The target is a HicB family antitoxin from a Mycobacteriaceae toxin-antitoxin system.

Target sequence: MEHHYTYRVEWSDERYEYTARCLEIRGLWVAAPTAQQALAMIEAEVEQNLRSNEELGLPLPTPLTEQNFSGRFMVRTSPSLHARLMVEATEQGVSLNQWVVQKLVDRRPSLDW

Starting binder sequence: MSELEKALKREKESRLLYEFAIKSGFSDSEAKELVFQFNIALEYLSEEDENEDGKNEREYYRAYIKAVRKKLREFAKKYGFEEYLF

Predicted starting complex, target first:
């Protein structure tokens, strides 16, 4: 069965090993001396997890890359940050939402000093 | 419900799930992993989350818990373990 899950492999100074996890399955992770070994191990653990759930007729998580996102979400901030953003948005002549989106859009790398 | 009562009920449900997995032919390690994942789902749902983007994941975990508990109710009734139901 083919599932296009998202994996993260990282060096862990705490464990002195690479760790790997599947983003769609909370709490499932492995550690290994190399990144390649960690990735292979987490893929095997995920496969086993999915097989077990399928055998029991339990639902499987939807891959992150296949999910539909509405584009609407709530952000909780400090009152001071909220006020600052409102002032800035007003100065720019845009809504608070438009201003926040502008701030979140990834910035081009710049070498200006 | 007190924190002790919640913990005792969760422990009973975990035991029932483990036994269900063993009876279903899973290995000890597979059964333990199933119990672990079930408790991860419960922990996630106990957290407050008002974000719409988290809504899909919460819906998934709600369906997962519901499906597991349905299996556990059937198993418990079949073998007389109703006292373990949450």
């Amino acid at each position: 069965m083919e599932h296009h899950y998202t994996y993260r492999v990282e060096w862990s100074d705490e464990r002195y090993e690479y760790t790997a996890r599947c983003l769609e399955i909370r709490g499932l992770w492995v550690a290994a001396p190399t990144a390649q070994q960690a990735l292979a191990m987490i893929e095997a653990e995920v496969e086993q997890n999915l097989r077990s759930n399928e055998e029991l007729g339990l639902p499987l998580p939807t891959p992150l890359t296949e999910q539909n996102f509405s584009g609407r979400f709530m952000v909780r901030t400090s009152p001071s940050l909220h006020a600052r953003l409102m002032v800035e948005a007003t100065e720019q002549g845009v809504s608070l939402n438009q201003w926040v989106v502008q701030k979140l859009v990834d910035r081009r790398p710049s070498l200006d000093w | 419900m007190s924190e002790l009562e919640k913990a005792l009920k969760r422990e009973k449900e975990s035991r029932l799930l483990y036994e269900f997995a063993i009876k279903s032919g899973f290995s000890d390690s597979e059964a333990k992993e199933l119990v672990f994942q079930f408790n991860i789902a419960l922990e996630y749902l106990s957290e407050e989350d008002e974000n719409e983007d988290g809504k899909n994941e919460r819906e998934y975990y709600r369906a997962y818990i519901k499906a597991v508990r349905k299996k556990l109710r059937e198993f418990a009734k079949k073998y007389g373990f109703e006292e373990y139901l949450f």

All structures and changes in binding described here come from prediction, not measurement.

Q: Is predicted binding impaired by giving the binder lysine in place of Asn51, phenylalanine in place of Tyr64 and arginine in place of Lys71?

A: No, it is predicted to be preserved, and the starting design remains the running best. Lys51, in a loop, loses asparagine's contact with target Met74. On the third helix, Phe64 still rests against target Leu58 and Pro59, and Arg71 keeps the hydrogen bond to the backbone of target Leu56.

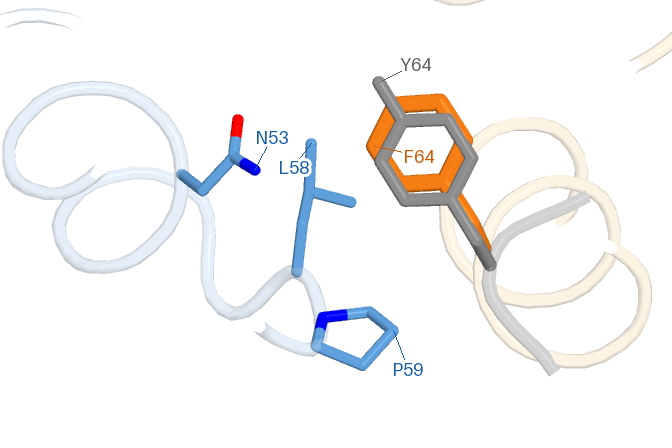
Phenylalanine in place of binder Tyr64 near target Asn53, Leu58 and Pro59, with the old side chain gray, the new one orange and the target blue. Each close-up shows one of several predicted models, with close polar atoms joined by dashes; a bond that most other predictions lack is treated as absent in the text.

Q: Rank arginine in place of Phe36 against the running best: which is predicted to bind more strongly?

A: The mutant is predicted to be stronger and becomes the running best. On the binder's second helix, phenylalanine lay against target Gly27, whereas arginine hydrogen-bonds to its backbone. Binder Tyr61 also gains a bond to the backbone of target Arg26. A hydrogen-bond donor probably suits this loop better than an aromatic ring.

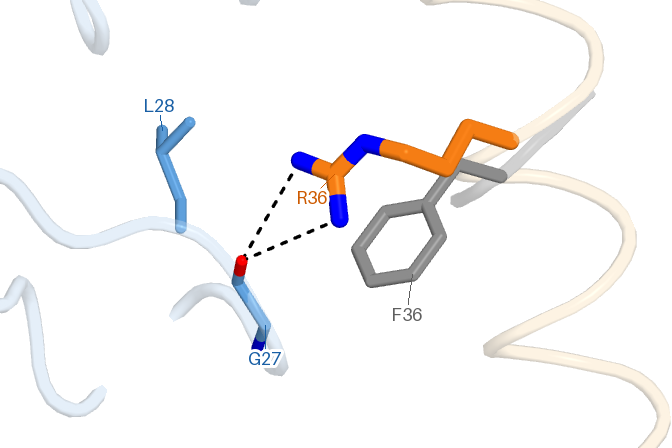
Arginine in place of binder Phe36, beside target Gly27 and Leu28.

Q: How is modelled binding affected by aspartate in place of Glu30, alanine in place of Arg36 and histidine in place of Asn56?

A: Negatively, in the prediction. Binder Ala36 cannot make arginine's bond to target Gly27, a plausible cost, though no mutation is isolated here. Asp30 only grazes target Gln48, as glutamate did. His56 trades a hydrogen bond to target Gln67 for packing there and a bond to the backbone of target Asn68.

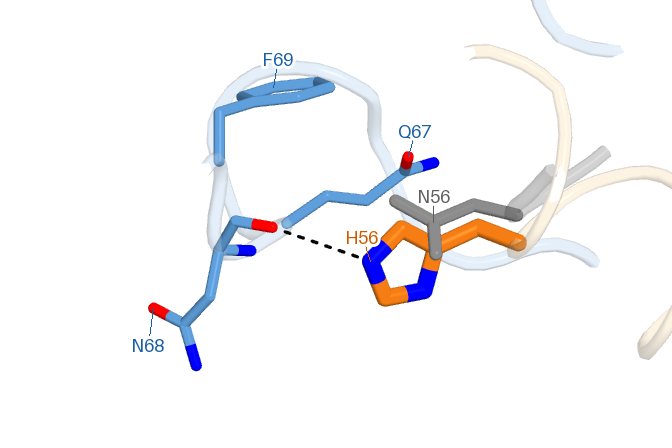
Histidine in place of binder Asn56, near target Gln67, Asn68 and Phe69.

Q: Is computed binding impaired by proline in place of Phe20, phenylalanine in place of Tyr60 and alanine in place of Val68?

A: Yes, modelled binding is impaired. Binder Pro20 gives up contact with target Leu56 and may distort the first helix, while Ala68 scarcely reaches target Leu58. Phe60 still covers target Pro59, Leu60 and Pro61 but loses the bond to Pro59's backbone. Thinner cover over target Leu56 and Leu58 could explain the decline.

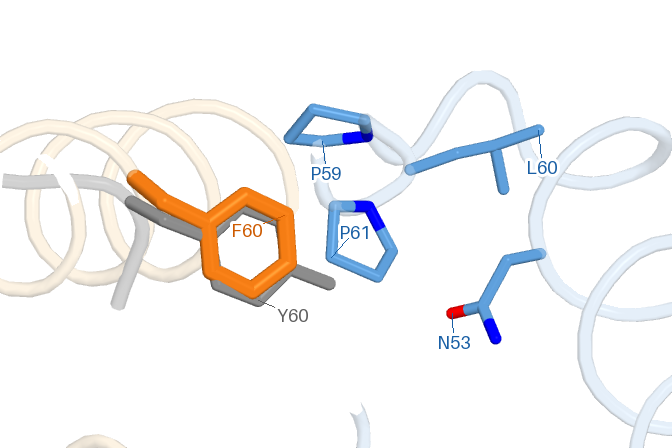
Phenylalanine in place of binder Tyr60, with target Asn53, Pro59, Leu60 and Pro61.

Q: Which is expected to bind more strongly, the running best or a mutant with isoleucine in place of Asn51, phenylalanine in place of Asn56 and serine in place of Tyr60?

A: The running best is predicted to bind more strongly. Binder Ser60 loses tyrosine's hold on target Pro59, Leu60 and Pro61, suggesting that this nonpolar stretch needs a large side chain. Ile51 only brushes target Met74, and Phe56 replaces the hydrogen bond to target Gln67 with packing against Gln67 and Asn68.

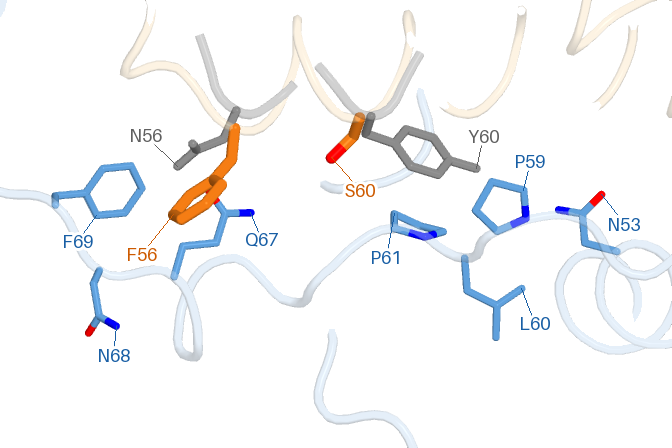
Serine in place of binder Tyr60 and phenylalanine in place of Asn56, with target Pro59 to Pro61 and Gln67 to Phe69.

Q: How is computed binding affected by isoleucine in place of Phe20, alanine in place of Phe26 and phenylalanine in place of Tyr44?

A: Hardly at all, by prediction, so the running best stays. Binder Ile20 is only just in reach of target Leu56, and Ala26 leaves target Ser52, Glu55 and Leu56. Phe44 still lies against target Arg26. New contacts, including binder Tyr64 with target Asn53 and binder Lys71 with target Leu56, may offset the losses.

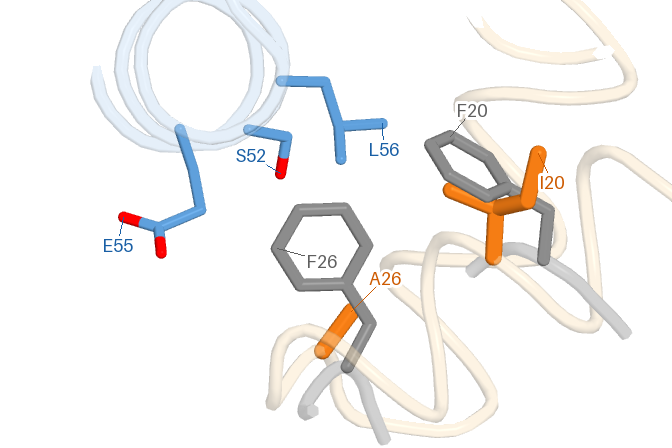
Alanine in place of binder Phe26 and isoleucine in place of Phe20, facing target Ser52, Glu55 and Leu56.

Q: Is modelled binding impaired by glutamine in place of Glu33, glycine in place of Ile40 and asparagine in place of Asp53?

A: Not at all; predicted binding is enhanced, and this mutant becomes the running best. Binder Glu33 only grazed target Leu28. Gln33 packs there and hydrogen-bonds to target Glu45, Gln48 and the backbone of Asn49. A neutral amide plausibly suits the acidic Glu45 better than another negative charge does.

Gly40 gives up most of isoleucine's contact with target Arg26. Binder Asn53, unlike aspartate, meets target Phe73 and bonds to the backbone of Met74. Binder Arg36 swaps its bond to target Gly27 for a salt bridge with Glu45. The credit cannot be divided among the mutations.

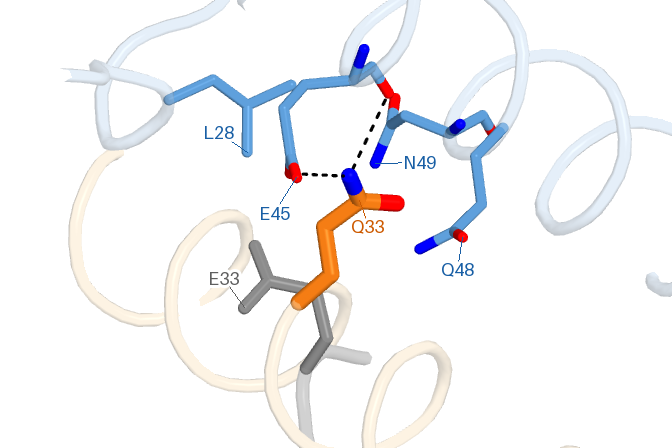
Glutamine in place of binder Glu33, among target Leu28, Glu45, Gln48 and Asn49.

Q: Rank tyrosine in place of Phe20, lysine in place of Arg36 and alanine in place of Lys71 against the running best: which is expected to bind more strongly?

A: The prediction favors the running best. Binder Lys36 keeps the positive charge but loses the salt bridge to target Glu45, so arginine's reach and forked tip may matter. Ala71 loses both the bond to target Leu56's backbone and the packing against Leu56 and Leu58. Tyr20 still contacts target Leu56.

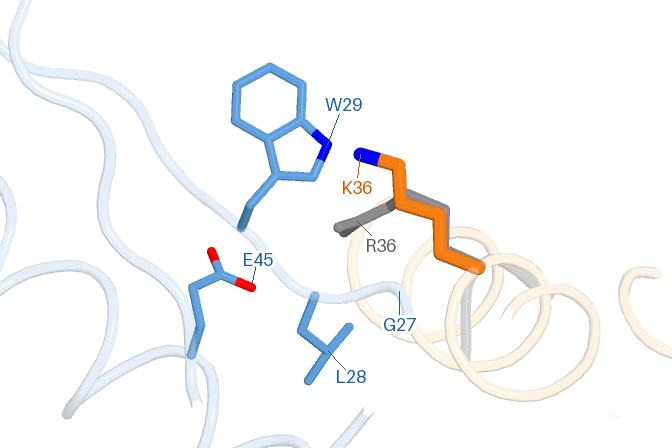
Lysine in place of binder Arg36, with target Gly27, Leu28, Trp29 and Glu45.

Q: How is predicted binding affected by glutamine in place of Ser29, isoleucine in place of Asn51 and histidine in place of Lys71?

A: It isn't, really, in the model, and nothing is carried forward. Binder Gln29 loses only a marginal contact with target Gln48. Ile51 leaves target Met74, which binder Glu50 now meets. His71 sheds lysine's packing but still bonds to the backbone of target Leu56, hinting that several donors can serve here.

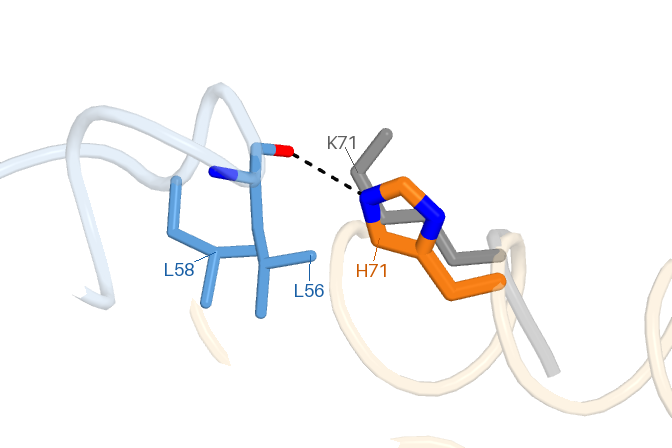
Histidine in place of binder Lys71, beside target Leu56 and Leu58.

Q: Is predicted binding impaired by phenylalanine in place of Tyr60, glutamine in place of Ala67 and threonine in place of Val68?

A: No, computed binding is preserved, and the running best stands. Binder Phe60 again covers target Pro59 to Pro61 without the hydrogen bond, so the ring seems more important than the hydroxyl. Gln67 makes fuller contact with target Pro59, while Thr68 loosens contact with target Leu58.

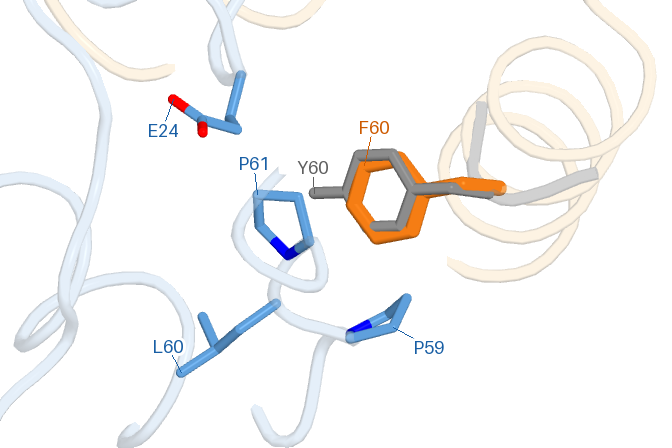
Phenylalanine in place of binder Tyr60, with target Glu24, Pro59, Leu60 and Pro61.

Q: Rank glutamate in place of Ala63 against the running best: which has the stronger computed binding?

A: Neither; their predictions look equivalent, and alanine stays. On the binder's third helix, glutamate lies against target Pro59, which alanine only skimmed. Proline offers no partner for its charge, which may be why the added contact brings no gain.

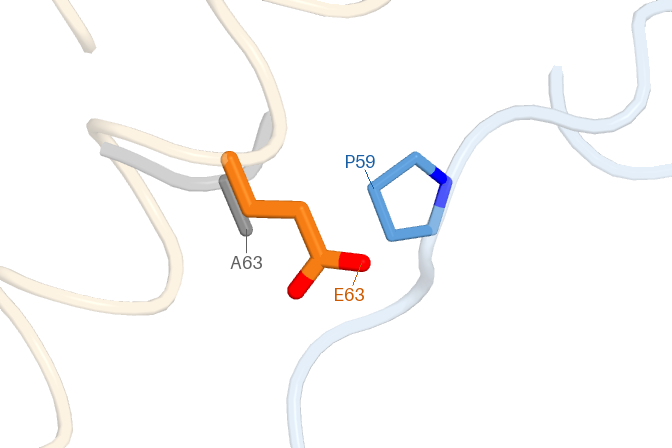
Glutamate in place of binder Ala63, next to target Pro59.

Q: How is modelled binding affected by serine in place of Asn51, isoleucine in place of Asn53 and phenylalanine in place of Tyr61?

A: Predicted binding is about the same, so none is kept. Binder Ser51 and Ile53 both lose bonds to the backbone of target Met74, though Ile53 still meets Phe73. Phe61 stays against target Arg26 but loses bonds to the Glu24 and Arg26 backbones. The contacts do not explain why this costs so little.

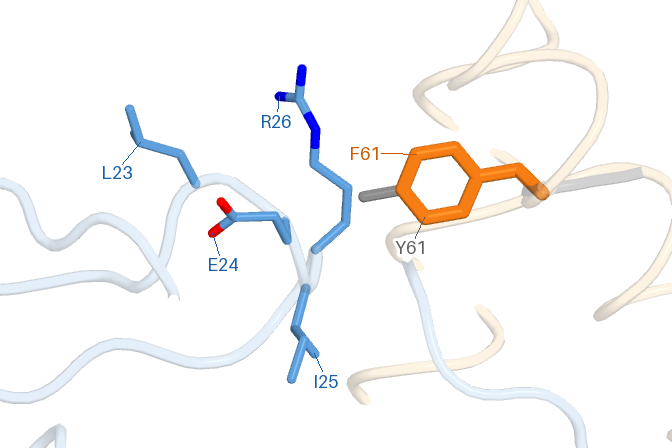
Phenylalanine in place of binder Tyr61, along target Leu23 to Arg26.

Q: Is computed binding impaired by tyrosine in place of Phe26, leucine in place of Ala41 and phenylalanine in place of Tyr44?

A: Yes, predicted binding is severely impaired, and the complex cannot be modelled reliably. In the running best, binder Phe26 lies against target Ser52, Glu55 and Leu56, Ala41 grazes target Arg26, and Tyr44 packs against it. Phe44 was tolerated in an earlier mutant, so crowding by Leu41 or by Tyr26's hydroxyl is a likelier, though unproven, cause.

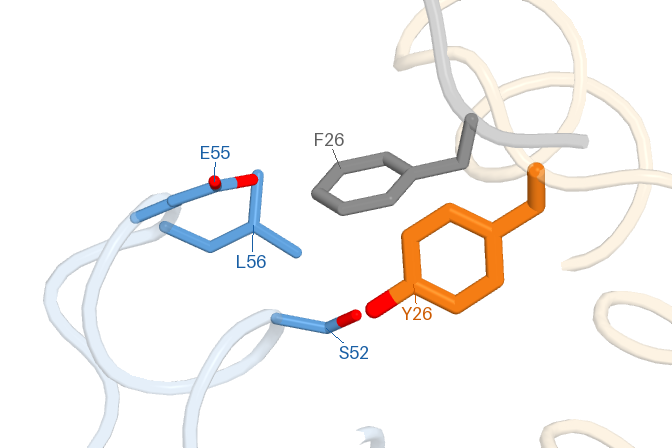
Tyrosine in place of binder Phe26, with target Ser52, Glu55 and Leu56.

Q: Rank aspartate in place of Glu43 against the running best: which is predicted to bind more strongly?

A: Neither, as computed, and glutamate stays. This position on the binder's second helix had no lasting target contact. Aspartate keeps the charge and only brushes target Arg26, forming no salt bridge.

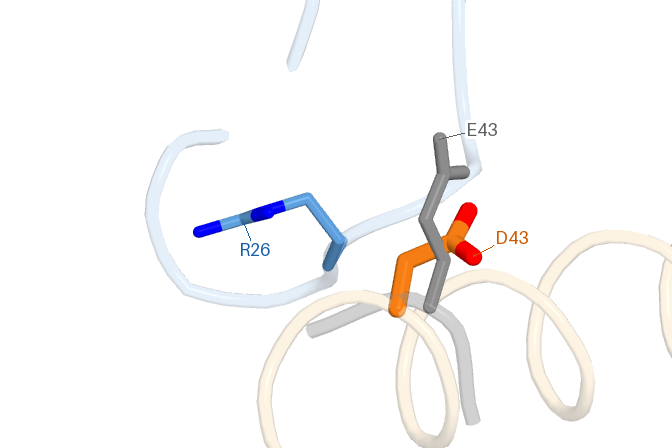
Aspartate in place of binder Glu43, near target Arg26.

Q: How is computed binding affected by glutamine in place of Glu30, tyrosine in place of Asn51 and leucine in place of Val68?

A: Negatively, according to the prediction. Binder Gln30 loosens contact with target Gln48, Tyr51 leaves target Met74, and Leu68 still meets target Leu58. Binder Gln33 also loses its hydrogen bonds to target Glu45. That may matter more than the Met74 contact, which other mutants lose without harm.

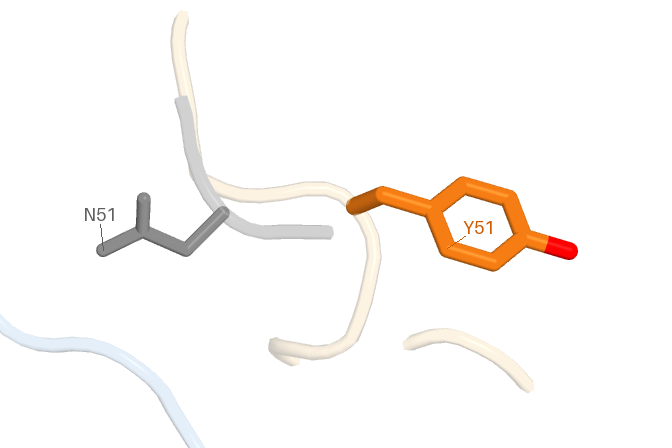
Tyrosine in place of binder Asn51, with the old binder laid onto the new pose and no target residue close enough to draw.

Q: Is modelled binding impaired by lysine in place of Glu3, glutamate in place of Tyr61 and leucine in place of Tyr64?

A: Not at all; it is predicted to be enhanced, giving a new running best. Binder Glu61 exchanges tyrosine's bonds to the target's Glu24 and Arg26 backbones for a salt bridge with Arg26, while binder Tyr44 gains a hydrogen bond to that arginine and Glu47 loses its bridge to it. Leu64 drops the contact with target Asn53 but still fits against Leu58 and Pro59. Position 3 makes no steady target contact before or after. Better pairing with Arg26 may help, but no mutation is isolated.

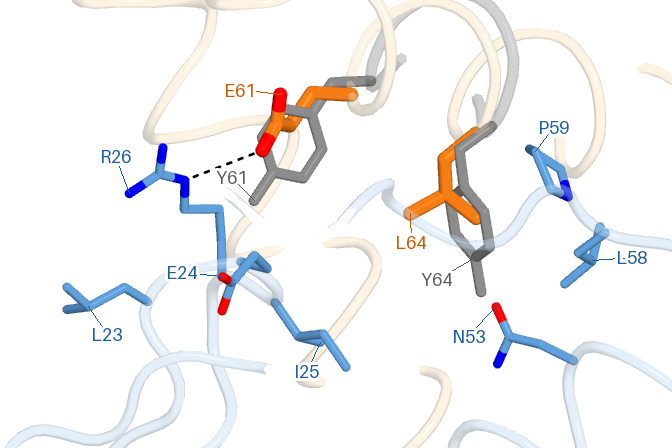
Leucine in place of binder Tyr64 and glutamate in place of Tyr61, with target Glu24, Arg26, Asn53, Leu58 and Pro59.

This mutant is the best overall and is predicted to bind far more strongly than the starting design. It carries Lys3, Gln33, Arg36, Gly40, Asn53, Glu61 and Leu64.

Final binder sequence: MSKLEKALKREKESRLLYEFAIKSGFSDSEAKQLVRQFNGALEYLSEEDENENGKNEREYERALIKAVRKKLREFAKKYGFEEYLF

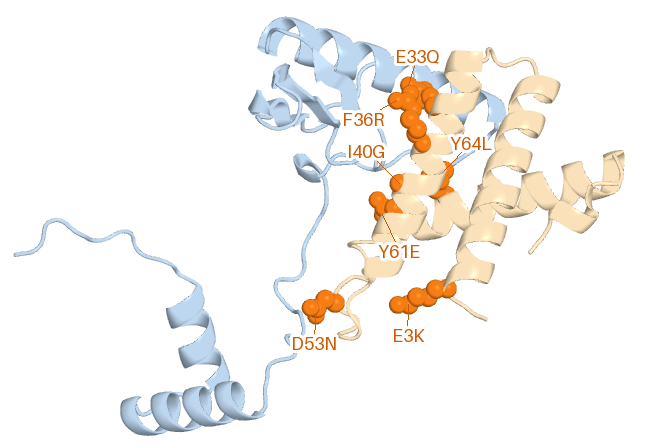
The final complex, with the target pale blue, the binder pale orange and side chains that differ from the start as orange spheres.

Q: What does this target want from a binder?

A: The predictions favor polar partners for two charged target residues. For Glu45, they favor arginine at binder position 36, the only gain from a lone mutation, alongside glutamine at 33, which also reaches target Gln48 and Asn49. For target Arg26, they favor glutamate at 61 supported by tyrosine at 44.

They also favor nonpolar cover from target Leu56 to Pro61: an aromatic ring at binder position 60, leucine or an aromatic at 64, and valine at 68, with a donor at 71 for the target's Leu56 backbone. Binder Phe20 and Phe26 add cover but can be trimmed, and the loop at 51 and 53 accepts several side chains.

The choices to avoid all come from combined mutations, so individual blame is uncertain: alanine or lysine at 36, serine at 60, proline at 20, alanine at 68 or 71, and above all the combination of Tyr26, Leu41 and Phe44.